Side-chain substitutions in a minibinder against a DUF4377 protein

A tyrosine on one of the target's loops, met by two helices of the binder, was the landmark of this site. The target was a DUF4377 domain-containing protein from Prevotellaceae, and the binder was a three-helix minibinder of 77 residues. All structures here were computed, and all effects on binding were predicted from them rather than measured.

The target sequence: MMTKYTFIVITLISFLFAGCTKEEDFDVTYKFIKKDTITVLSHKEYYFYPGTSIQSTNKGYVIVKRNMEKEIIPTIIGFDSIYEEGYEYLITVKISRPKQTMPDLYGDRYEYVRLVSKKKITN

The starting binder: ESLEQRGRREYNSIAREHEKLREKLESGEIPPEEALERLKEAINENMEELKGVPGHFRSNFLELVPQLYRMIKEKLQ

That tyrosine was Tyr49. The binder's first helix lay against target Phe26 and Asp27, its second followed the loop from Tyr49 to Thr57, and its third reached both that loop and target Val28, Tyr30 and Asp80. Each design was made from the best one so far, which I will call the reference.

We begin with isoleucine in place of Arg16 and alanine in place of Ile43. Arg16, on the first helix, had only grazed target Phe26, while Ile43, on the second, had rested on Tyr49. In this variant, the predicted interaction with the target was greatly strengthened. Ile16 settled against Phe26, Ala43 kept the Tyr49 contact and added a hydrogen bond to it through its own backbone, and binder Leu39 reached target Ile54. Isoleucine plausibly suited an aromatic neighbour, and the small alanine may have let the helix sit closer to the loop, but their contributions could not be separated. Both were carried forward in the new reference.

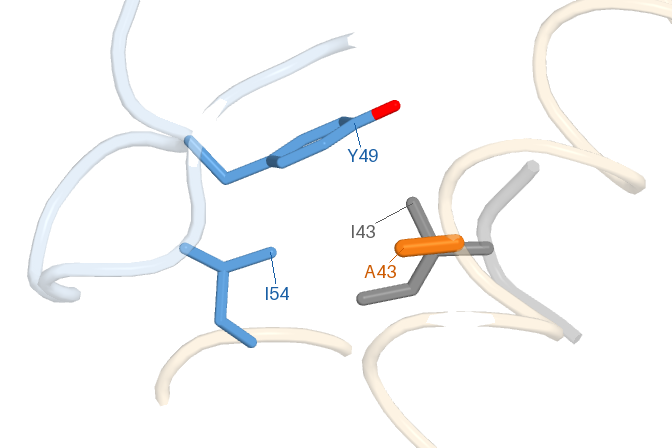
Alanine in place of Ile43 near target Tyr49 and Ile54, with the old side chain gray, the new one orange and target residues blue. Here and below, any dashes link polar atoms that lie close in one sampled model; the text counts only contacts that most of the models share.

Next came phenylalanine in place of Lys40, a second-helix residue that had leaned on target Ile54. According to the structural model, this sharply decreased binding. The binder could no longer be placed reliably, so there were no new contacts to trust. Lysine offers a slender, flexible hydrocarbon stem, and a rigid ring may not have fitted the same space.

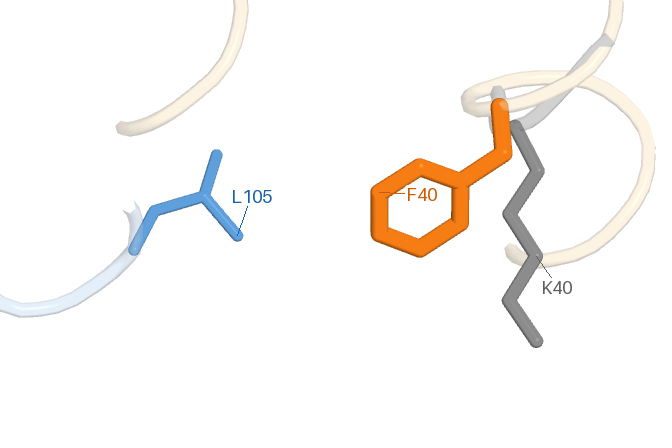
Phenylalanine in place of Lys40, with target Leu105 and the old binder overlaid on the new pose.

One position earlier, a design put valine in place of Leu39, which also touched target Ile54. Relative to the reference, this greatly weakened the predicted association and left the binding geometry uncertain. Valine is shorter and less comfortable in a helix, so either reach or helix stability may have suffered.

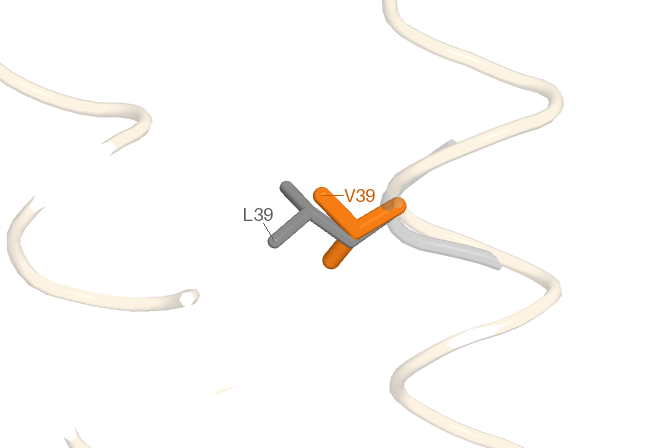
Valine in place of Leu39, with the old binder overlaid on the new pose and no target residue near enough to draw.

Leucine in place of Arg22 changed a first-helix position that had no consistent contact with the target. From what the model said, it likely diminished binding a great deal, and no dependable complex emerged. The interface contacts did not explain this loss.

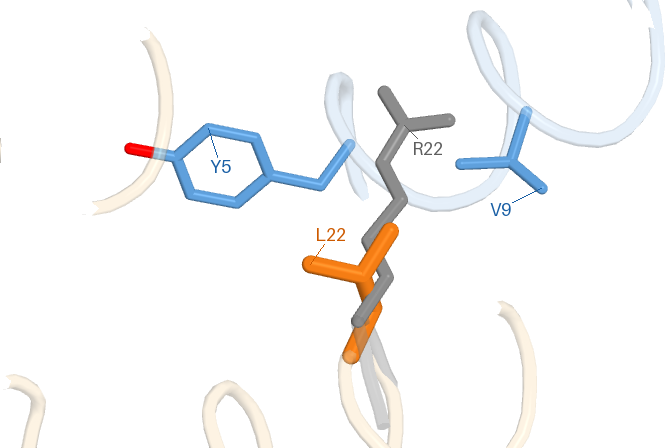
Leucine in place of Arg22, with target Tyr5 and Val9 and the old binder overlaid on the new pose.

On the third helix, a design carried phenylalanine in place of Leu62, which had lain against target Tyr49 and Pro74. In the phenylalanine variant, the modelled interaction was strengthened. The ring kept both partners and extended to Tyr47 and Pro50. Elsewhere, binder Met47 gained contact with Pro74 and binder Arg58 hydrogen-bonded to Thr75, although binder Asn44 and Pro66 gave up some contacts. Tyrosines and prolines present flat faces, which a broad aromatic ring probably covered better than leucine could. This design became the reference.

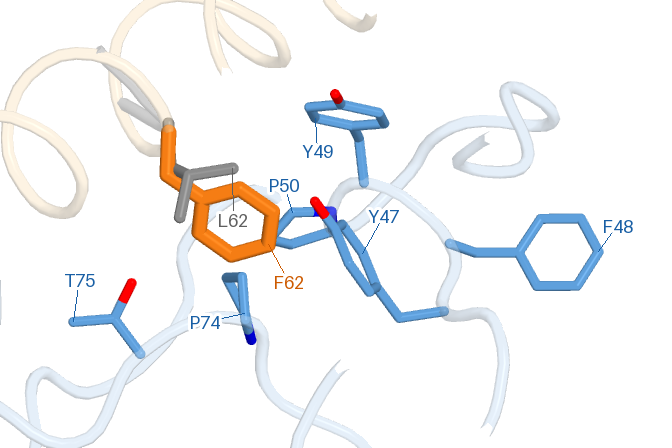
Phenylalanine in place of Leu62, among target Tyr47, Tyr49, Pro50 and Pro74.

The following design had phenylalanine in place of Met47, which reached the same target Tyr49 and Pro74 from the second helix. The structural model indicated a large decrease in binding. The new ring left both residues for target Asn58, and the hydrogen bond from binder Arg58 to Thr75 disappeared. With Phe62 already on that patch, the remaining space may have suited the shape and flexibility of methionine, which stayed in the reference.

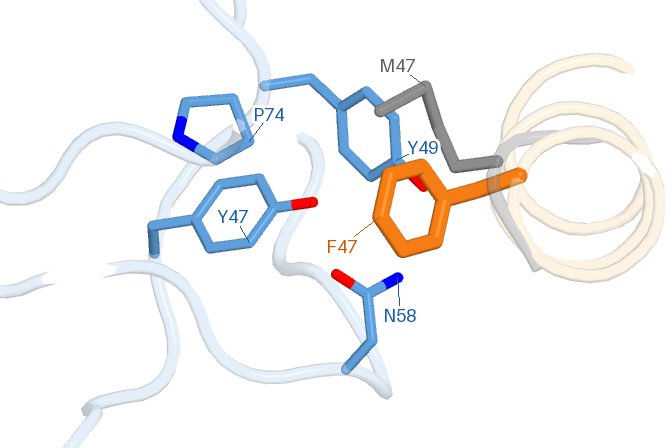
Phenylalanine in place of Met47, with target Tyr47, Tyr49, Asn58 and Pro74.

Then came methionine in place of Val65, a third-helix neighbour of target Tyr49. Compared with the reference, the computed association was much weaker, and the binder had no well-defined placement. One reading is that the space beside the tyrosine accepted a compact side chain but not a long one.

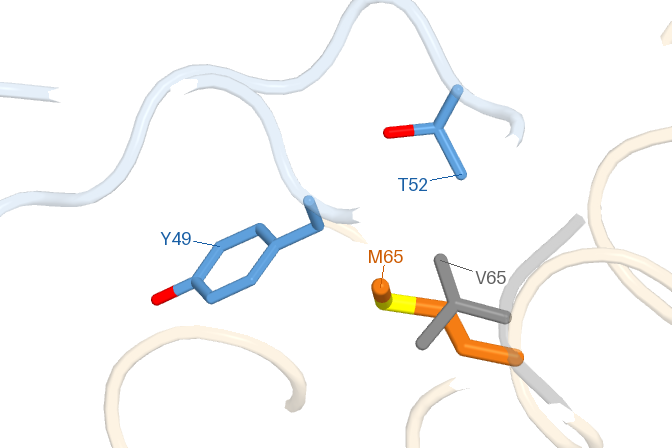
Methionine in place of Val65, with target Tyr49 and Thr52 and the old binder overlaid on the new pose.

Another design paired histidine in place of Tyr11 with alanine in place of Lys40. Tyr11, on the first helix, had pressed against target Phe26 and hydrogen-bonded to its backbone, while Lys40 had met Ile54. Going by the model, the pair likely diminished binding severely, and the arrangement of the complex was unclear. Both side chains became smaller and may have fallen short of their partners, though either alone could have caused the loss.

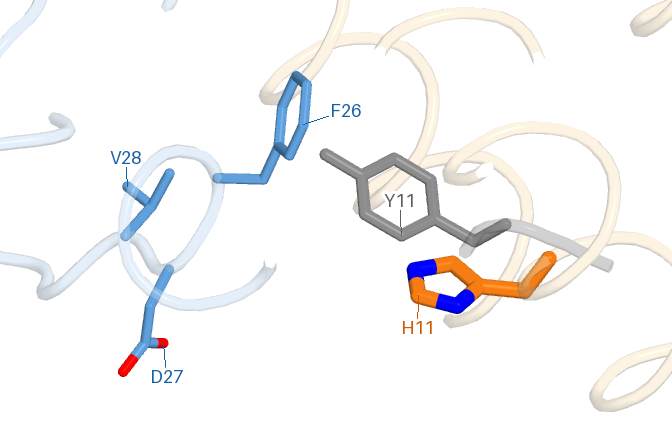
Histidine in place of Tyr11, with target Phe26, Asp27 and Val28.

Threonine in place of Tyr69 altered a third-helix residue that had spanned target Thr52 and Ile54 and hydrogen-bonded to both the backbone and side chain of Ser53. In this variant, the predicted interaction was greatly weakened, with no trustworthy pose to inspect. Threonine retained a hydroxyl, but probably held it too close to the helix to reach the loop.

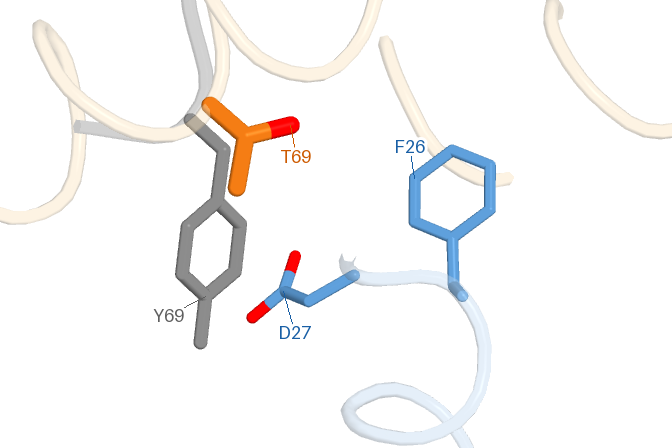
Threonine in place of Tyr69, with target Phe26 and Asp27 and the old binder overlaid on the new pose.

Also on the third helix, histidine in place of Ser59 was combined with leucine in place of Phe62. Ser59 had touched target Arg109 and made a hydrogen bond from its backbone to Tyr30, and Phe62 had covered the tyrosine and proline patch. According to the structural model, the combination decreased binding. His59 engaged target Tyr30, Tyr106 and Arg109, while Leu62 picked up Tyr106 but lost Tyr47 and Pro50. The binder shifted, and its first helix lost contacts with Phe26 and Asp27. The result agreed with the earlier preference for phenylalanine, although histidine may have contributed too. Neither substitution was kept.

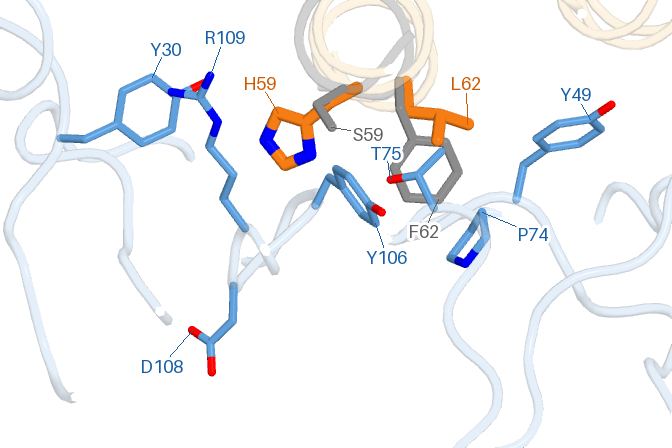
Leucine in place of Phe62 and histidine in place of Ser59, with target Tyr30, Tyr49, Pro74, Tyr106 and Arg109.

Further along that helix, a design put methionine in place of Pro66, which had nestled against target Pro50 and Leu105. Relative to the reference, this weakened the modelled association by a wide margin and left the docking unresolved. Proline usually disfavors a helix, but here its compact ring, or the local shape it imposed, may have matched the target.

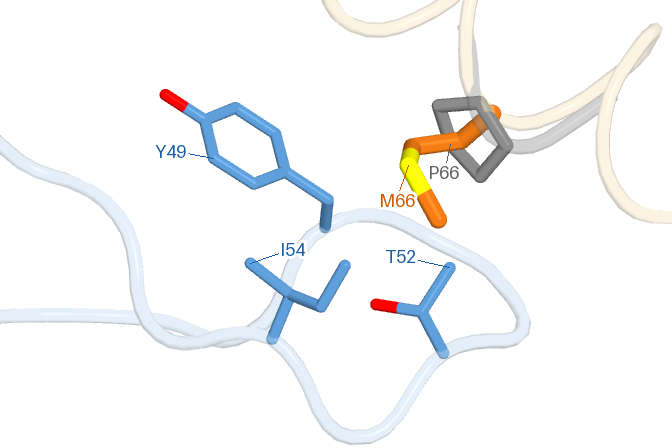
Methionine in place of Pro66, with target Tyr49, Thr52 and Ile54 and the old binder overlaid on the new pose.

Next was glutamine in place of Glu63. This third-helix glutamate had lain against target Val28, Pro98 and Tyr106, with a hydrogen bond to the backbone of Gly107. From what the model said, the substitution likely enhanced binding. Gln63 kept Val28, Pro98 and the hydrogen bond, and touched Tyr30 instead of Tyr106. Taking a charge out of water is costly, so a neutral amide of nearly the same shape plausibly suited these largely nonpolar surroundings. Gln63 joined Ile16, Ala43 and Phe62 in the reference.

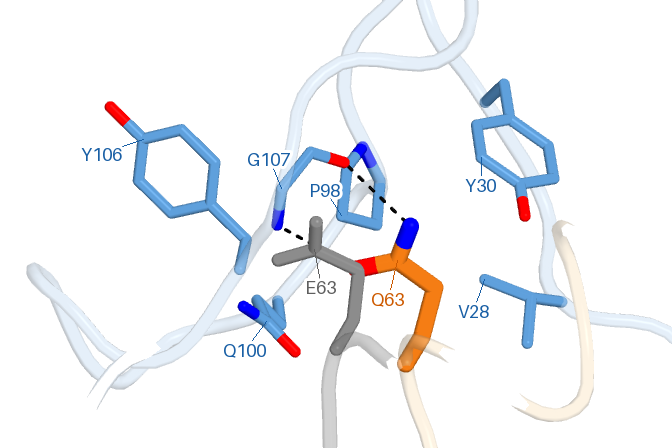
Glutamine in place of Glu63, with target Val28, Tyr30, Pro98, Tyr106 and Gly107.

Back on the second helix, one design had valine in place of Lys40 and leucine in place of Met47. The lysine had contacted target Ile54, and the methionine Tyr49 and Pro74. In this variant, the computed interaction was far weaker, and no credible binding mode appeared. Both substitutions replaced flexible, unbranched chains with branched ones that may have fitted less easily, but the effect could not be assigned to either.

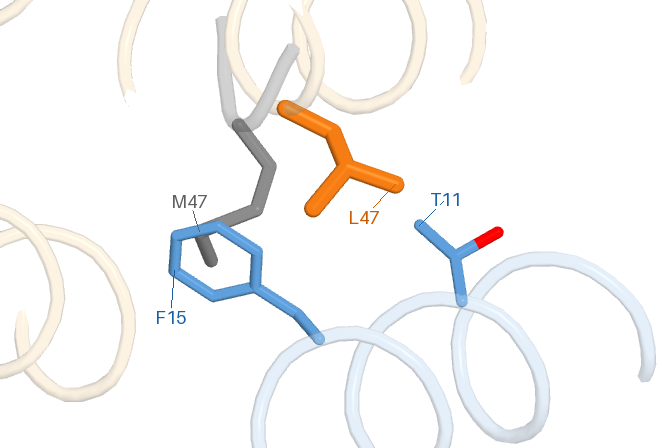
Leucine in place of Met47, with target Thr11 and Phe15 and the old binder overlaid on the new pose.

Leucine in place of Asn44 came together with phenylalanine in place of Pro66. From the second helix, Asn44 had hydrogen-bonded to target Tyr49, to the backbone of Gln55 and Thr57 and, through its own backbone, to Asn58. Pro66 had met Pro50 and Leu105. The structural model pointed to a steep decrease in binding and could not position the binder with confidence. Leucine cannot make an amide's hydrogen bonds, and phenylalanine is much bulkier than proline, so either could have been responsible.

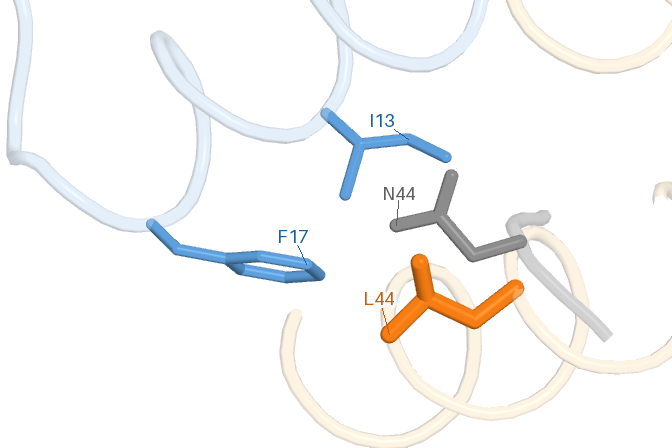
Leucine in place of Asn44, with target Ile13 and Phe17 and the old binder overlaid on the new pose.

Another pairing put phenylalanine in place of Glu23 and arginine in place of Ser59. The binder's Glu23, on the first helix, had no lasting target partner, whereas Ser59 had sat by Tyr30 and Arg109. Against the reference, the predicted association was greatly weakened. Phe23 found no regular partner either. Arg59 hydrogen-bonded to the target backbone at Tyr106, Gly107 and Asp108, while binder Gln63 lost Pro98 and Gly107, and Pro66 lost Leu105. Arginine may have made its bonds at its neighbours' expense, though a cost from Phe23 could not be excluded.

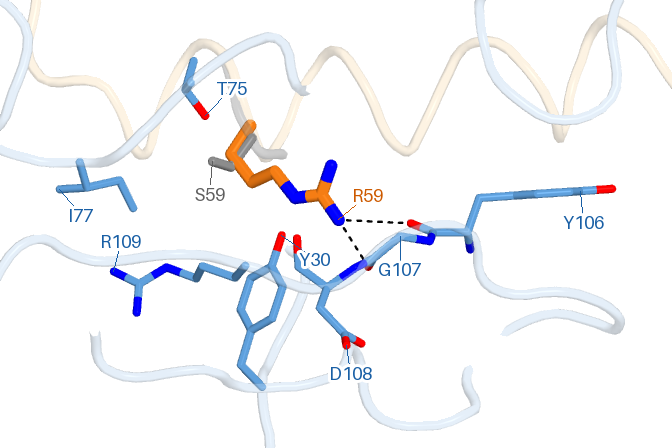
Arginine in place of Ser59, with target Tyr30, Tyr106, Gly107, Asp108 and Arg109.

Then came glutamine in place of Arg58 with glutamate in place of Tyr69, both on the third helix. Arg58 had formed a salt bridge with target Asp80 and a hydrogen bond with Thr75, and Tyr69 had held the stretch from Thr52 to Ile54. On the model's account, binding was likely much diminished. Gln58 kept the Thr75 bond without the salt bridge, Glu69 retained the tyrosine's partners, and binder Asn44 and Met47 lost some contacts. The missing charge pair was a plausible cause, but so was the loss of the aromatic surface at position 69.

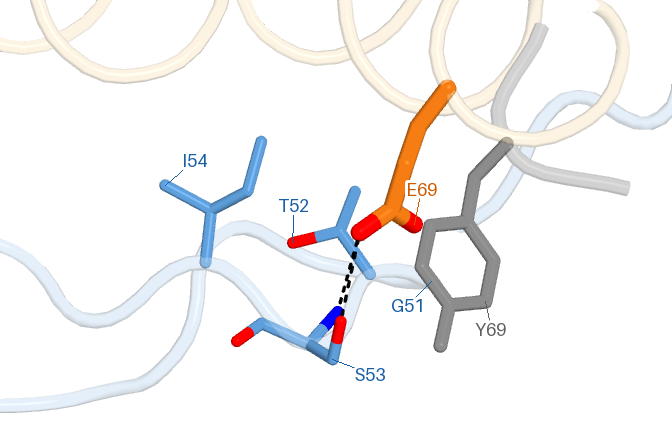
Glutamate in place of Tyr69, with target Gly51, Thr52, Ser53 and Ile54.

Glutamine in place of Glu23 removed a charge from the binder at a position with no persistent target contact. In this variant, the predicted interaction was essentially preserved. Gln23 likewise made no stable contact, which probably explained the indifference. The reference kept its glutamate.

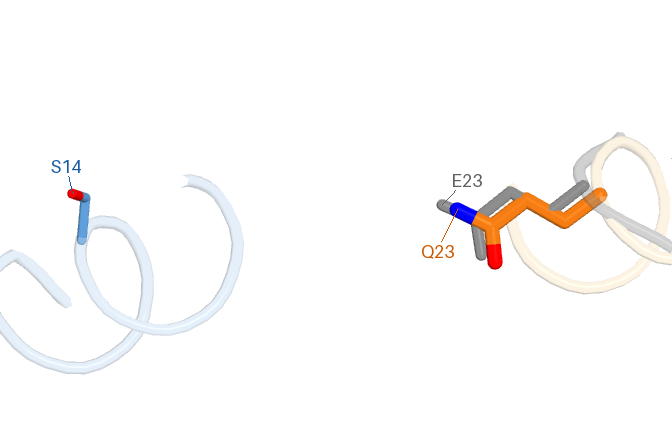
Glutamine in place of binder Glu23, with target Ser14.

Tyrosine in place of Asn60 changed a third-helix residue that had touched target Val28 and hydrogen-bonded to Tyr30. According to the structural model, this greatly decreased binding. The new ring rested on Tyr30 without the hydrogen bond, the binder shifted, and neither Tyr60 nor Gln63 reached Val28. The ring was probably too large for a space that a small amide had fitted.

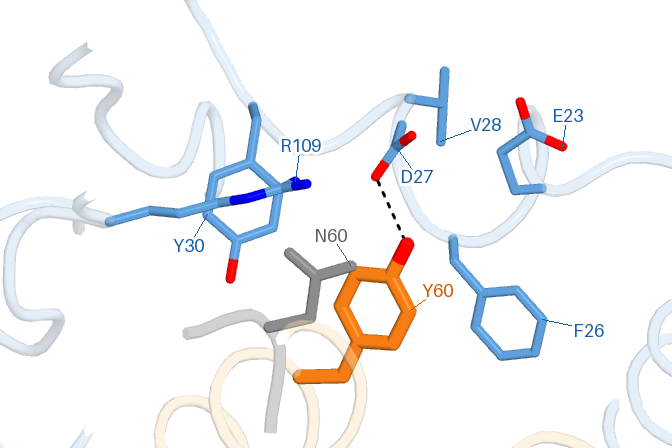
Tyrosine in place of Asn60, with target Phe26, Asp27, Val28, Tyr30 and Arg109.

The best design overall carried isoleucine in place of Arg16, alanine in place of Ile43, phenylalanine in place of Leu62 and glutamine in place of Glu63. Its predicted binding ranked far above that of the start, and its interface was modelled with confidence.

Its sequence: ESLEQRGRREYNSIAIEHEKLREKLESGEIPPEEALERLKEAANENMEELKGVPGHFRSNFFQLVPQLYRMIKEKLQ

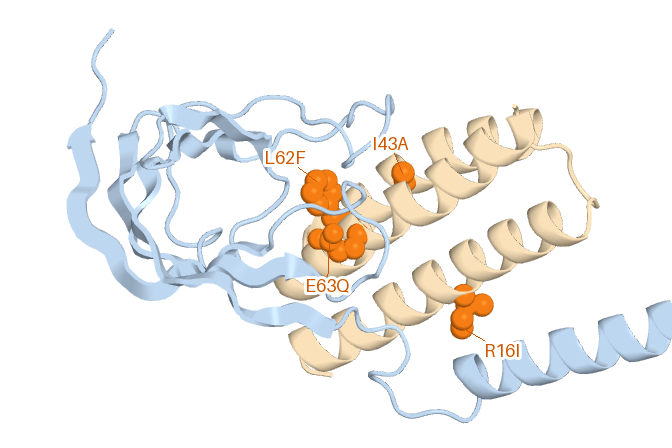
The whole final complex, with the target pale blue, the binder pale orange and the side chains that differ from the start as orange spheres.

So what did this target want from a binder? Around target Tyr49, the predictions favored closely matched nonpolar shapes: an aromatic ring at binder position 62, flexible methionine at 47, compact valine at 65 and proline at 66. Alanine at 43 was favored together with isoleucine at 16, which joined binder Tyr11 on target Phe26. Around target Ile54, the preferred binder residues were Leu39, Lys40 and Tyr69.

Among the polar positions, the predictions favored neutral glutamine at 63 and a small amide at 60, both facing target Val28 and Tyr30. The best design also kept Asn44 bonded to the loop backbone, a small Ser59, and Arg58 paired with target Asp80, though these were only changed alongside other positions. The things to avoid were added bulk at 47, 60, 65 and 66, a ring at 40, shorter side chains at 39 and 69, and the assumption that a residue without target contacts, such as binder Arg22, was free to change.